Q: The target is the Carboxypeptidase regulatory-like domain-containing protein from Blastopirellula, with the sequence: MRKYLCLFVLLAAGVGCGGPASYHVEGHVKYDGKPVEEGAIILRDLDEKFPSVRAEIVNGGYAMDVTPGKKIVQVRATRKTGRKIEANPGEIVEEVAEFIPRKHNFESELTIEVAGNQQDLNFDLEK

The starting minibinder is: SYHYSIDDPEDLKKLLDIALMFDPKAAELYQKLFENPDDEKAIEEAKKLVRKYRFLMPEQLQQ

Folding the sequences together gives this model.
């Protein structure tokens, strides 16, 4: 029996205790029943104790590390319009448009509590 | 409604936090100002970023 392996396990566990007070949250974001393919989700601290945290939404999924407490959930998303525009002389890019209503971002009243890690923190936003 | 002043340090932080909706660089600048409120370069970068996005905000925040 290798008694020294138990000591290594204890030391490894101790190394993780000094990190910031943050939790890992992840999930999906849908709007009108469809995944948000490209956008951002912001968790804004309701008590204004910590800065807001932003994650990109990619193919309907997001992940972030966020401080504990009550958060207001805000979602921003864009979609390609199907048109191309000249962003700079000689530079052609795809036009994008915002499509999430203000009730899901600037005027959001959706609150959650972050009290631990979550792997299925999902947001199904209605039209 | 209330007007946020870009020249007020507390208002600048609020505007920067709102600007995070448009630009992830807002988080970096917020952290710099949290760590050193007198960081003149970070203050000027924060003002520039807020000016860039302020007109995209709701009308009560477009001051």

A: All structures here are predicted, and every effect on binding is a judgement of a computed interface, not a measurement.

Q: What does M21H do to the binder? M21, in helix 1, rests against the target's I42, Q74, R76, N105 and F106, and its backbone hydrogen-bonds to R54.

A: The modelled interface improves, and this candidate becomes the parent sequence. Histidine keeps those contacts, adding a hydrogen bond to the target's Q74 and one from its own backbone to R76. A compact ring that can both pack and hydrogen-bond probably suits this partly polar patch.

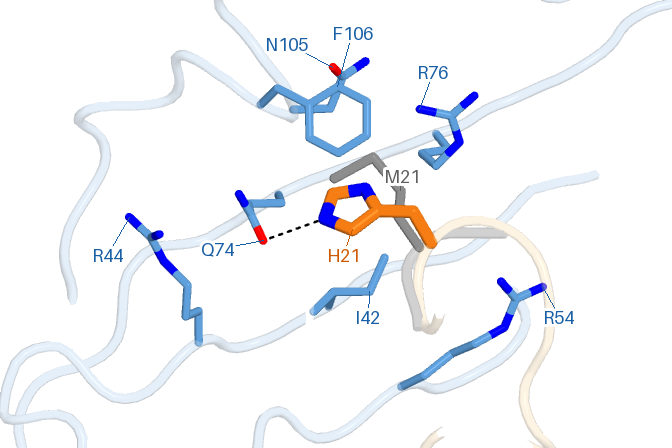
M21H, with the old side chain gray, the new one orange, and target residues including I42, Q74 and F106 blue. Each close-up shows one of several predicted models, with close polar atoms joined by dashes; the description keeps to bonds found in a majority of the models.

Q: And A26G? This alanine in helix 2 has no lasting contact with the target.

A: It ranks worse and is dropped. Glycine makes no contact either, but the binder's H21 stops packing against target R76, while its Y30 gains target S52 and its F34 gains target F50 and P51. Glycine's flexibility may loosen the helix and shift its neighbours.

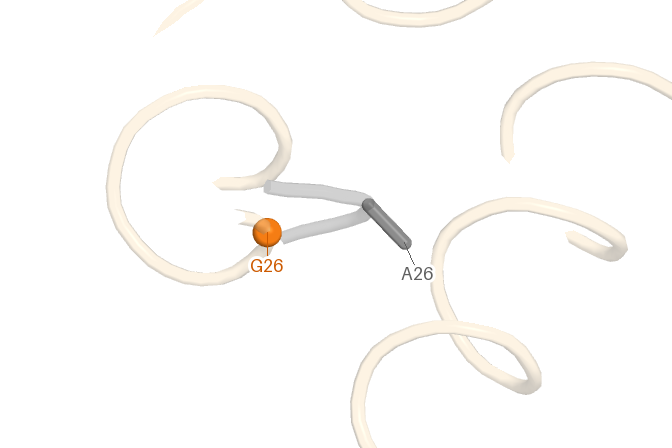
A26G, with no target residue near enough to draw.

Q: A46G makes the same swap in helix 3, also clear of the target. How does it fare?

A: Predicted affinity is lower, so alanine stays. The contacts offer no explanation, though glycine generally stabilises a helix less well.

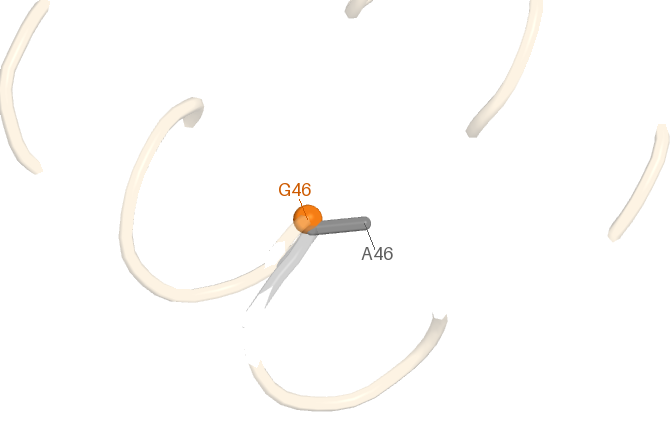
A46G, shown without target residues because none is close.

Q: What about I18V, where the helix 1 isoleucine leans on the target's F106?

A: This is predicted to be helpful, and it joins M21H in the parent sequence. Valine touches the same target ring with one carbon fewer. The smaller side chain may fit more comfortably, but the contacts show no difference.

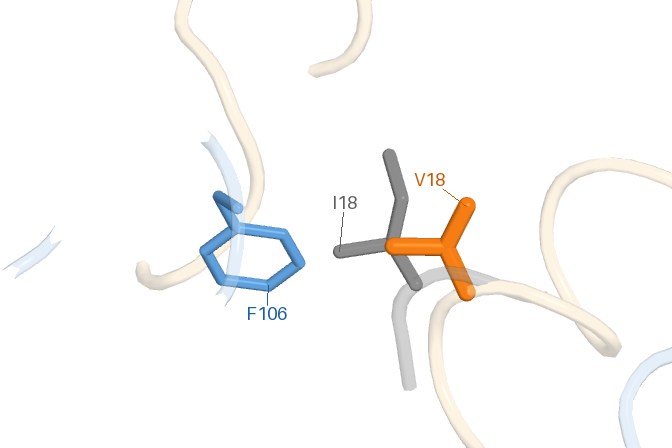
I18V beside the target's F106.

Q: P58, in a binder loop, also lies against target F106. What happens with P58M?

A: The modelled interface deteriorates sharply, and proline is kept. Methionine finds no stable partner. The binder's L20 trades target V53 for I42, its F34 reaches target K49 and F50, and its D17 loses packing and a hydrogen bond at target S52. Proline's rigid ring may be what holds the loop against the target.

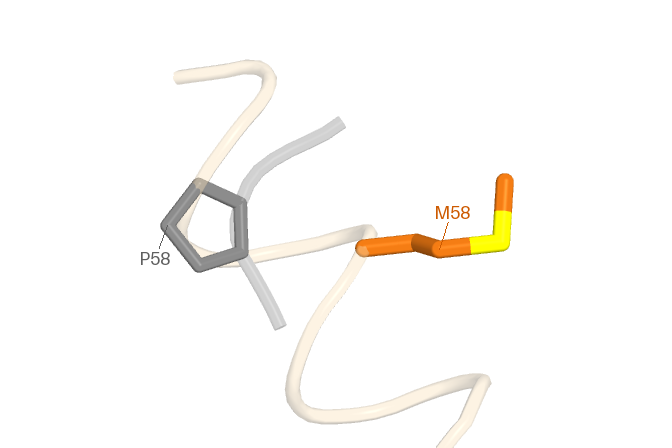
P58M, with no target residue in drawing range.

Q: How does H21L/Y30K do? H21 sits against the target's I42, Q74, R76 and F106, bonding to Q74 and, by its backbone, R54. Y30, in helix 2, touches target P51.

A: It ranks far worse and is set aside. No reliable binding arrangement emerges. Leucine cannot make histidine's side-chain hydrogen bond, and lysine lacks a ring to lay against proline, but this pair cannot separate the two effects.

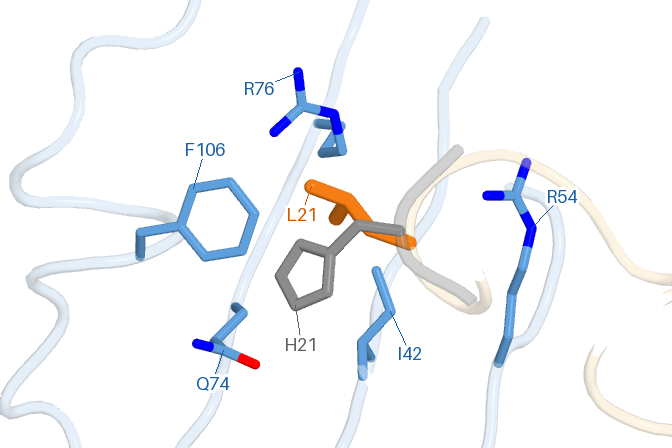
H21L among the target's I42, R54, Q74, R76 and F106.

Q: P9V/L61F changes a helix 1 proline and a loop leucine, neither in regular contact with the target. What is the result?

A: The candidate is expected to be a stronger binder, and both mutations enter the parent sequence. Neither new residue settles on the target. The only added contact puts binder K14 near target R44, two positive charges, which hardly explains a gain. An indirect effect on the binder's shape is possible, and neither mutation can be credited alone.

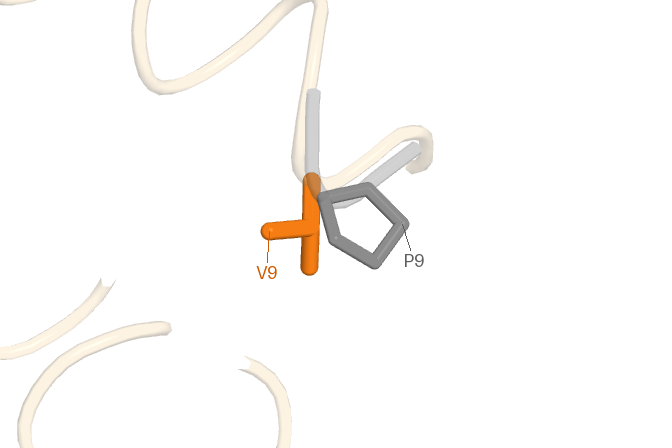
P9V, with no target residue close enough to appear.

Q: What does L20K do? L20, in helix 1, lies along the target's S52, V53 and R54, with a backbone hydrogen bond to R54.

A: Predicted affinity is much lower, and leucine remains. The binder has no convincing placement. Lysine would bring a positive charge beside the target's R54 and remove leucine's branched hydrophobic surface, either of which could matter.

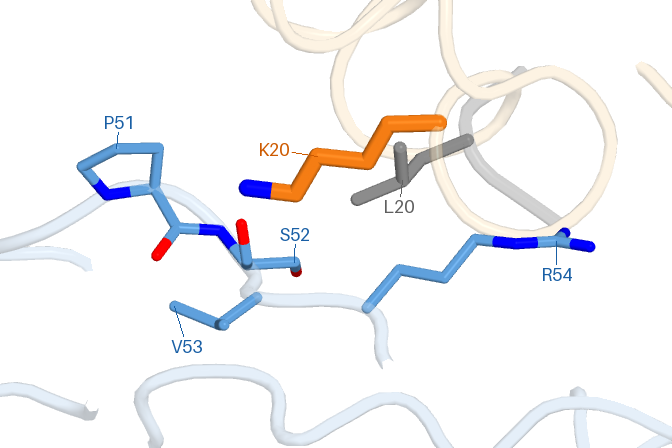
L20K by the target's P51, S52, V53 and R54.

Q: And D17G/F22Y, both in helix 1? D17 packs against target S52 and hydrogen-bonds to its side chain and backbone, while F22 contacts target R76 and F106.

A: The pair is predicted to be very harmful and is rejected. The position of the binder becomes uncertain. Glycine removes the side chain that bonds to the target's serine, and tyrosine adds a hydroxyl that may not fit. Either could be responsible.

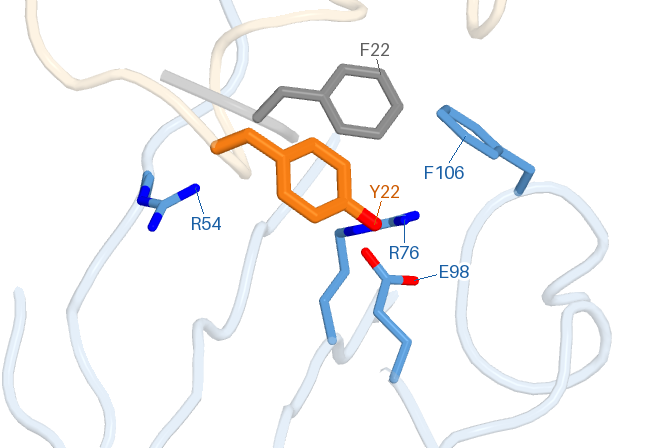
F22Y near the target's R54, R76, E98 and F106.

Q: What if P58Q replaces the loop proline that meets target F106?

A: That ranks much worse, leaving the parent sequence unchanged. Glutamine does not hold on to the target. Binder H21 gains hydrogen bonds to target R76 and N105, as does binder Q60 to target R102, but H21 no longer packs on R76, nor binder D17 on target S52. The new bonds apparently cannot make up for the lost fit.

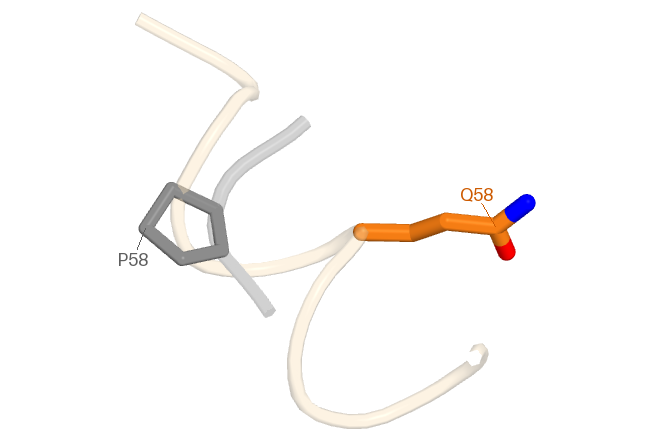
P58Q, with no target residue near enough to show.

Q: L20I swaps in an isomer where leucine meets the target's S52, V53 and R54. How does that turn out?

A: A far weaker binder is expected, so it is discarded. Isoleucine keeps target S52 and R54, including the backbone hydrogen bond, but touches I42 instead of V53. Binder D17 also stops packing against target S52. Isoleucine branches closer to the backbone, which suggests that shape matters here as well as hydrophobicity.

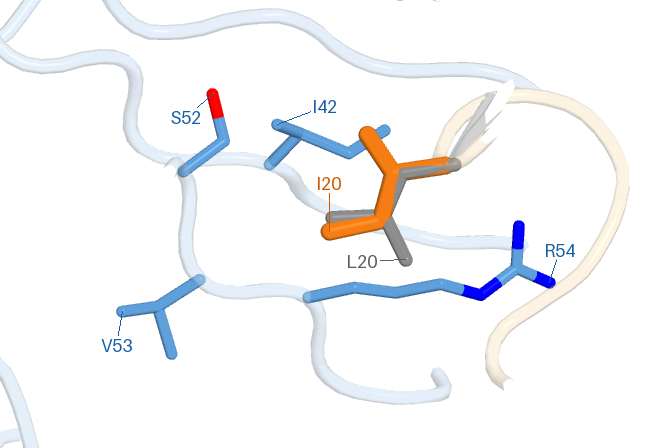
L20I with the target's I42, S52, V53 and R54.

Q: What about F22M/Y30E? The binder's F22 rests on target R76 and F106, and its Y30 on target P51.

A: The modelled interface deteriorates, and neither mutation is kept. The binder docks differently, with M22 against target V96 and E30 hydrogen-bonded to the side chain and backbone of target S52. Losing two aromatic rings may release the earlier arrangement, though their shares are unknown.

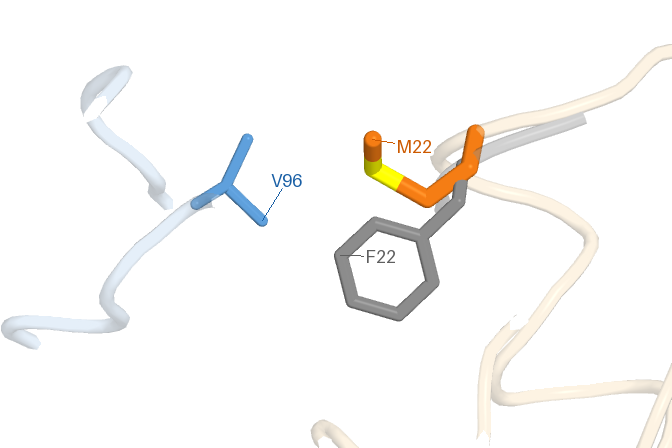
F22M and the target's V96.

Q: How does D17N/D23E fare? D17 hydrogen-bonds to target S52, and D23, in a binder loop, only grazes target R54.

A: It ranks far below the parent sequence, which stands. The binder again shifts position. N17 still bonds to target S52, though no longer to its backbone, and now packs against target R54 and forms a backbone hydrogen bond with it. E23 remains marginal. Losing aspartate's charge may matter, but the longer glutamate could also contribute.

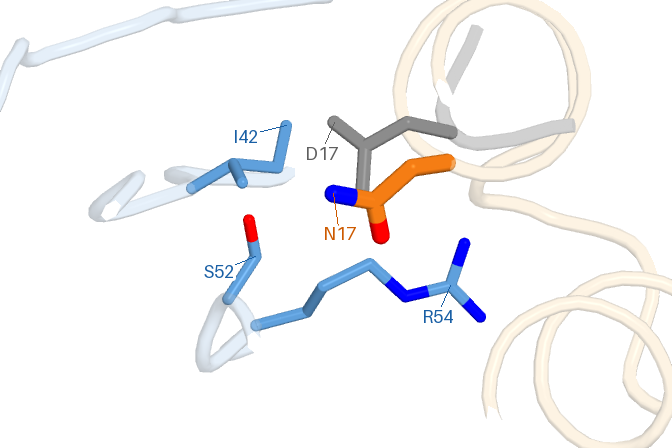
D17N near the target's I42, S52 and R54.

Q: What does H21L do alone, replacing the histidine that packs among target I42, Q74, R76 and F106 and bonds to Q74?

A: Predicted affinity falls steeply, so histidine stays. No dependable complex is modelled, showing that H21L can do this without Y30K. A purely hydrophobic, branched side chain seems a poor match for this patch.

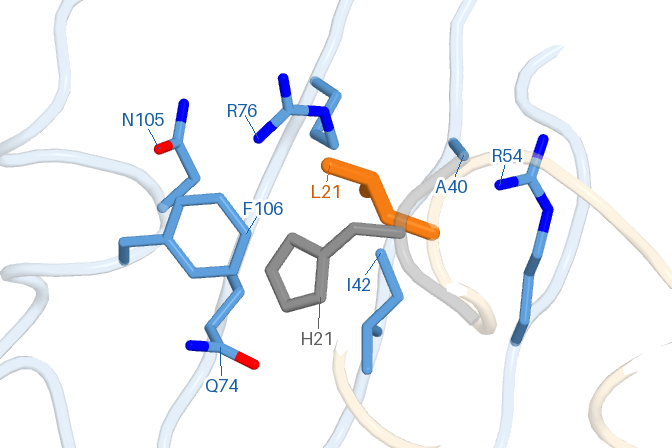
H21L amid target residues including I42, Q74, R76 and F106.

Q: And P58R, putting arginine in place of the proline against target F106?

A: It is predicted to be strongly harmful and is not retained. Arginine makes no persistent contact. Binder H21 gains bonds to target R76 and N105, and binder L20 reaches target I42, but binder D17 loses packing and a hydrogen bond at target S52. Hydrophobic, polar and charged replacements all lose the contact with target F106, pointing to proline's shape or stiffness.

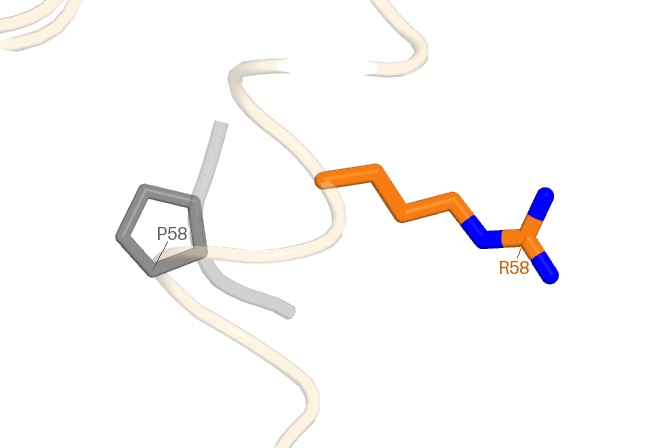
P58R, with no target residue close enough to draw.

Q: H21R offers another hydrogen-bonding side chain where histidine bonds to target Q74 and packs against it, I42, R76 and F106. What follows?

A: The modelled interface deteriorates greatly, and the mutation is dropped. Arginine keeps the bond to target Q74 and has backbone bonds to R54 and R76. However, it no longer packs against target Q74 or R76, and it brings positive charge near R44. The hydrogen bond alone appears insufficient without suitable size and charge.

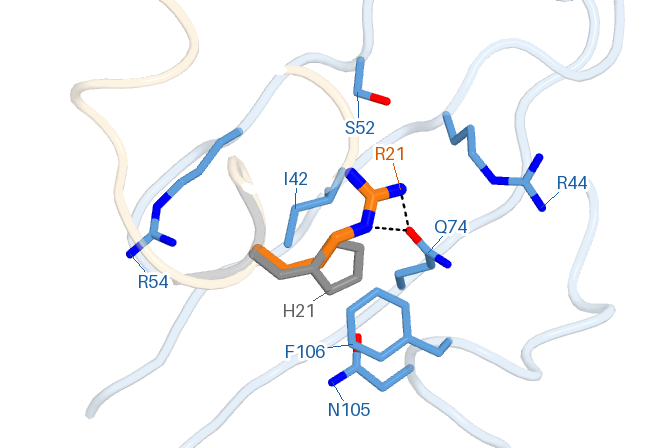
H21R with target residues including I42, R44, Q74 and F106.

Q: H21M restores the starting residue at that same site, beside target Q74 and F106. How does it rank?

A: Far worse, so the parent sequence keeps H21. The binder has no trustworthy placement, although methionine did sit at the interface in the starting design. Histidine's combined packing and bonding may matter more alongside P9V, I18V and L61F, but the contacts do not show why.

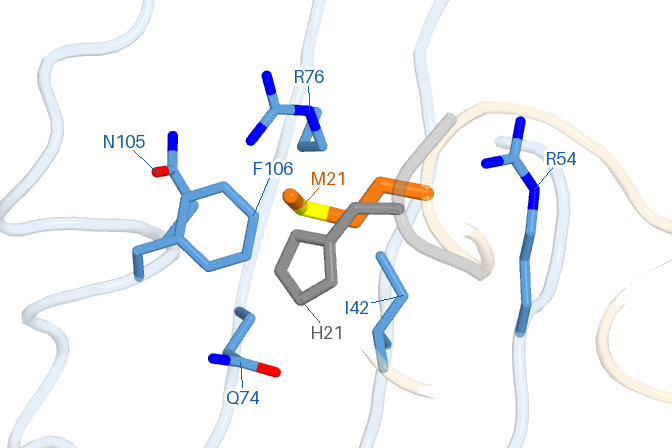
H21M near the target's I42, R54, Q74, R76, N105 and F106.

Q: What about L20Q/P58F? The leucine lies on target S52, V53 and R54, and the proline on target F106.

A: This candidate is expected to be a much weaker binder and is passed over. Its docking is unresolved. Glutamine makes a hydrophobic contact polar, and phenylalanine removes the loop's constraint. Both positions are sensitive to single mutations, so either could account for it.

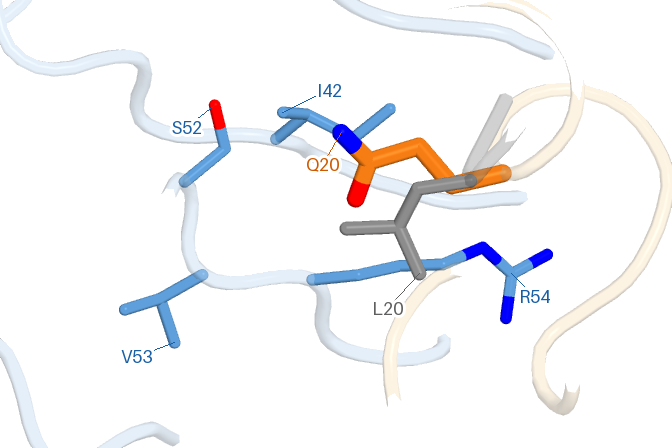
L20Q beside the target's I42, S52, V53 and R54.

Q: And F22I/L56I? F22 contacts target R76 and F106, while L56, in helix 3, just brushes target F106.

A: Predicted affinity is far lower, and neither is adopted. The prediction yields no credible bound arrangement. Isoleucine lacks the flat ring that suits arginine and phenylalanine partners, and its branching could disturb either helix. The two effects remain inseparable.

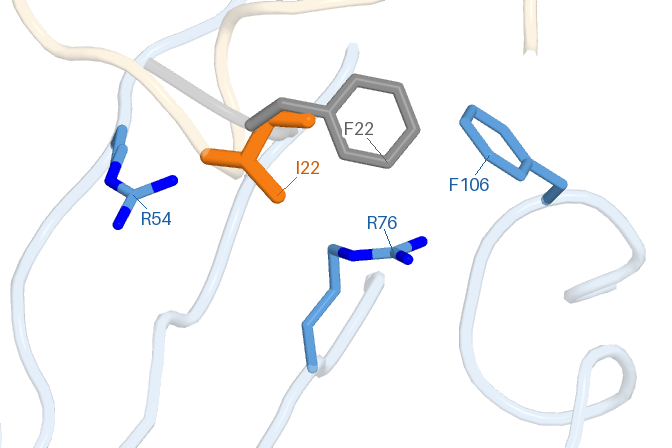
F22I by the target's R54, R76 and F106.

Q: Which design is best overall?

A: The one carrying P9V/I18V/M21H/L61F. It ranks far better than the start and has a confidently predicted interface. Its sequence is: SYHYSIDDVEDLKKLLDVALHFDPKAAELYQKLFENPDDEKAIEEAKKLVRKYRFLMPEQFQQ

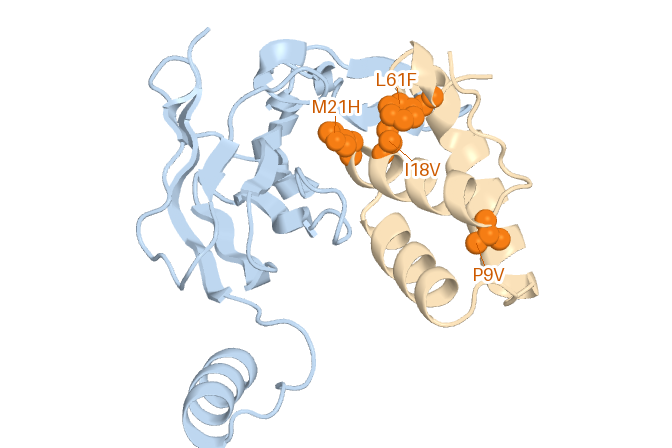
The final complex, with the target pale blue, the binder pale orange, and side chains that differ from the start as orange spheres.

Q: What does this target want from a binder?

A: The predictions favor an interface carried mainly by helix 1. Position 21 prefers histidine, packing among target I42, Q74, R76 and F106 and bonding to Q74, over leucine, methionine or arginine. Position 20 prefers leucine along target S52, V53 and R54, where even isoleucine is costly. The backbone at both positions bonds to target R54.

Around target F106, the models favor a small hydrophobic valine at binder position 18 and proline at 58. The binder's D17 bonding to target S52, F22 against target R76 and F106, and Y30 on target P51 also look worth keeping, though each changes only within a pair. Binder P24 rests on target R54 but is untested, and V9 and F61 are favored together for unclear reasons.

The predictions argue against glycine at helical positions 26 and 46, long positive side chains at 20 and 21 near the target's arginines, and giving up close packing for extra hydrogen bonds.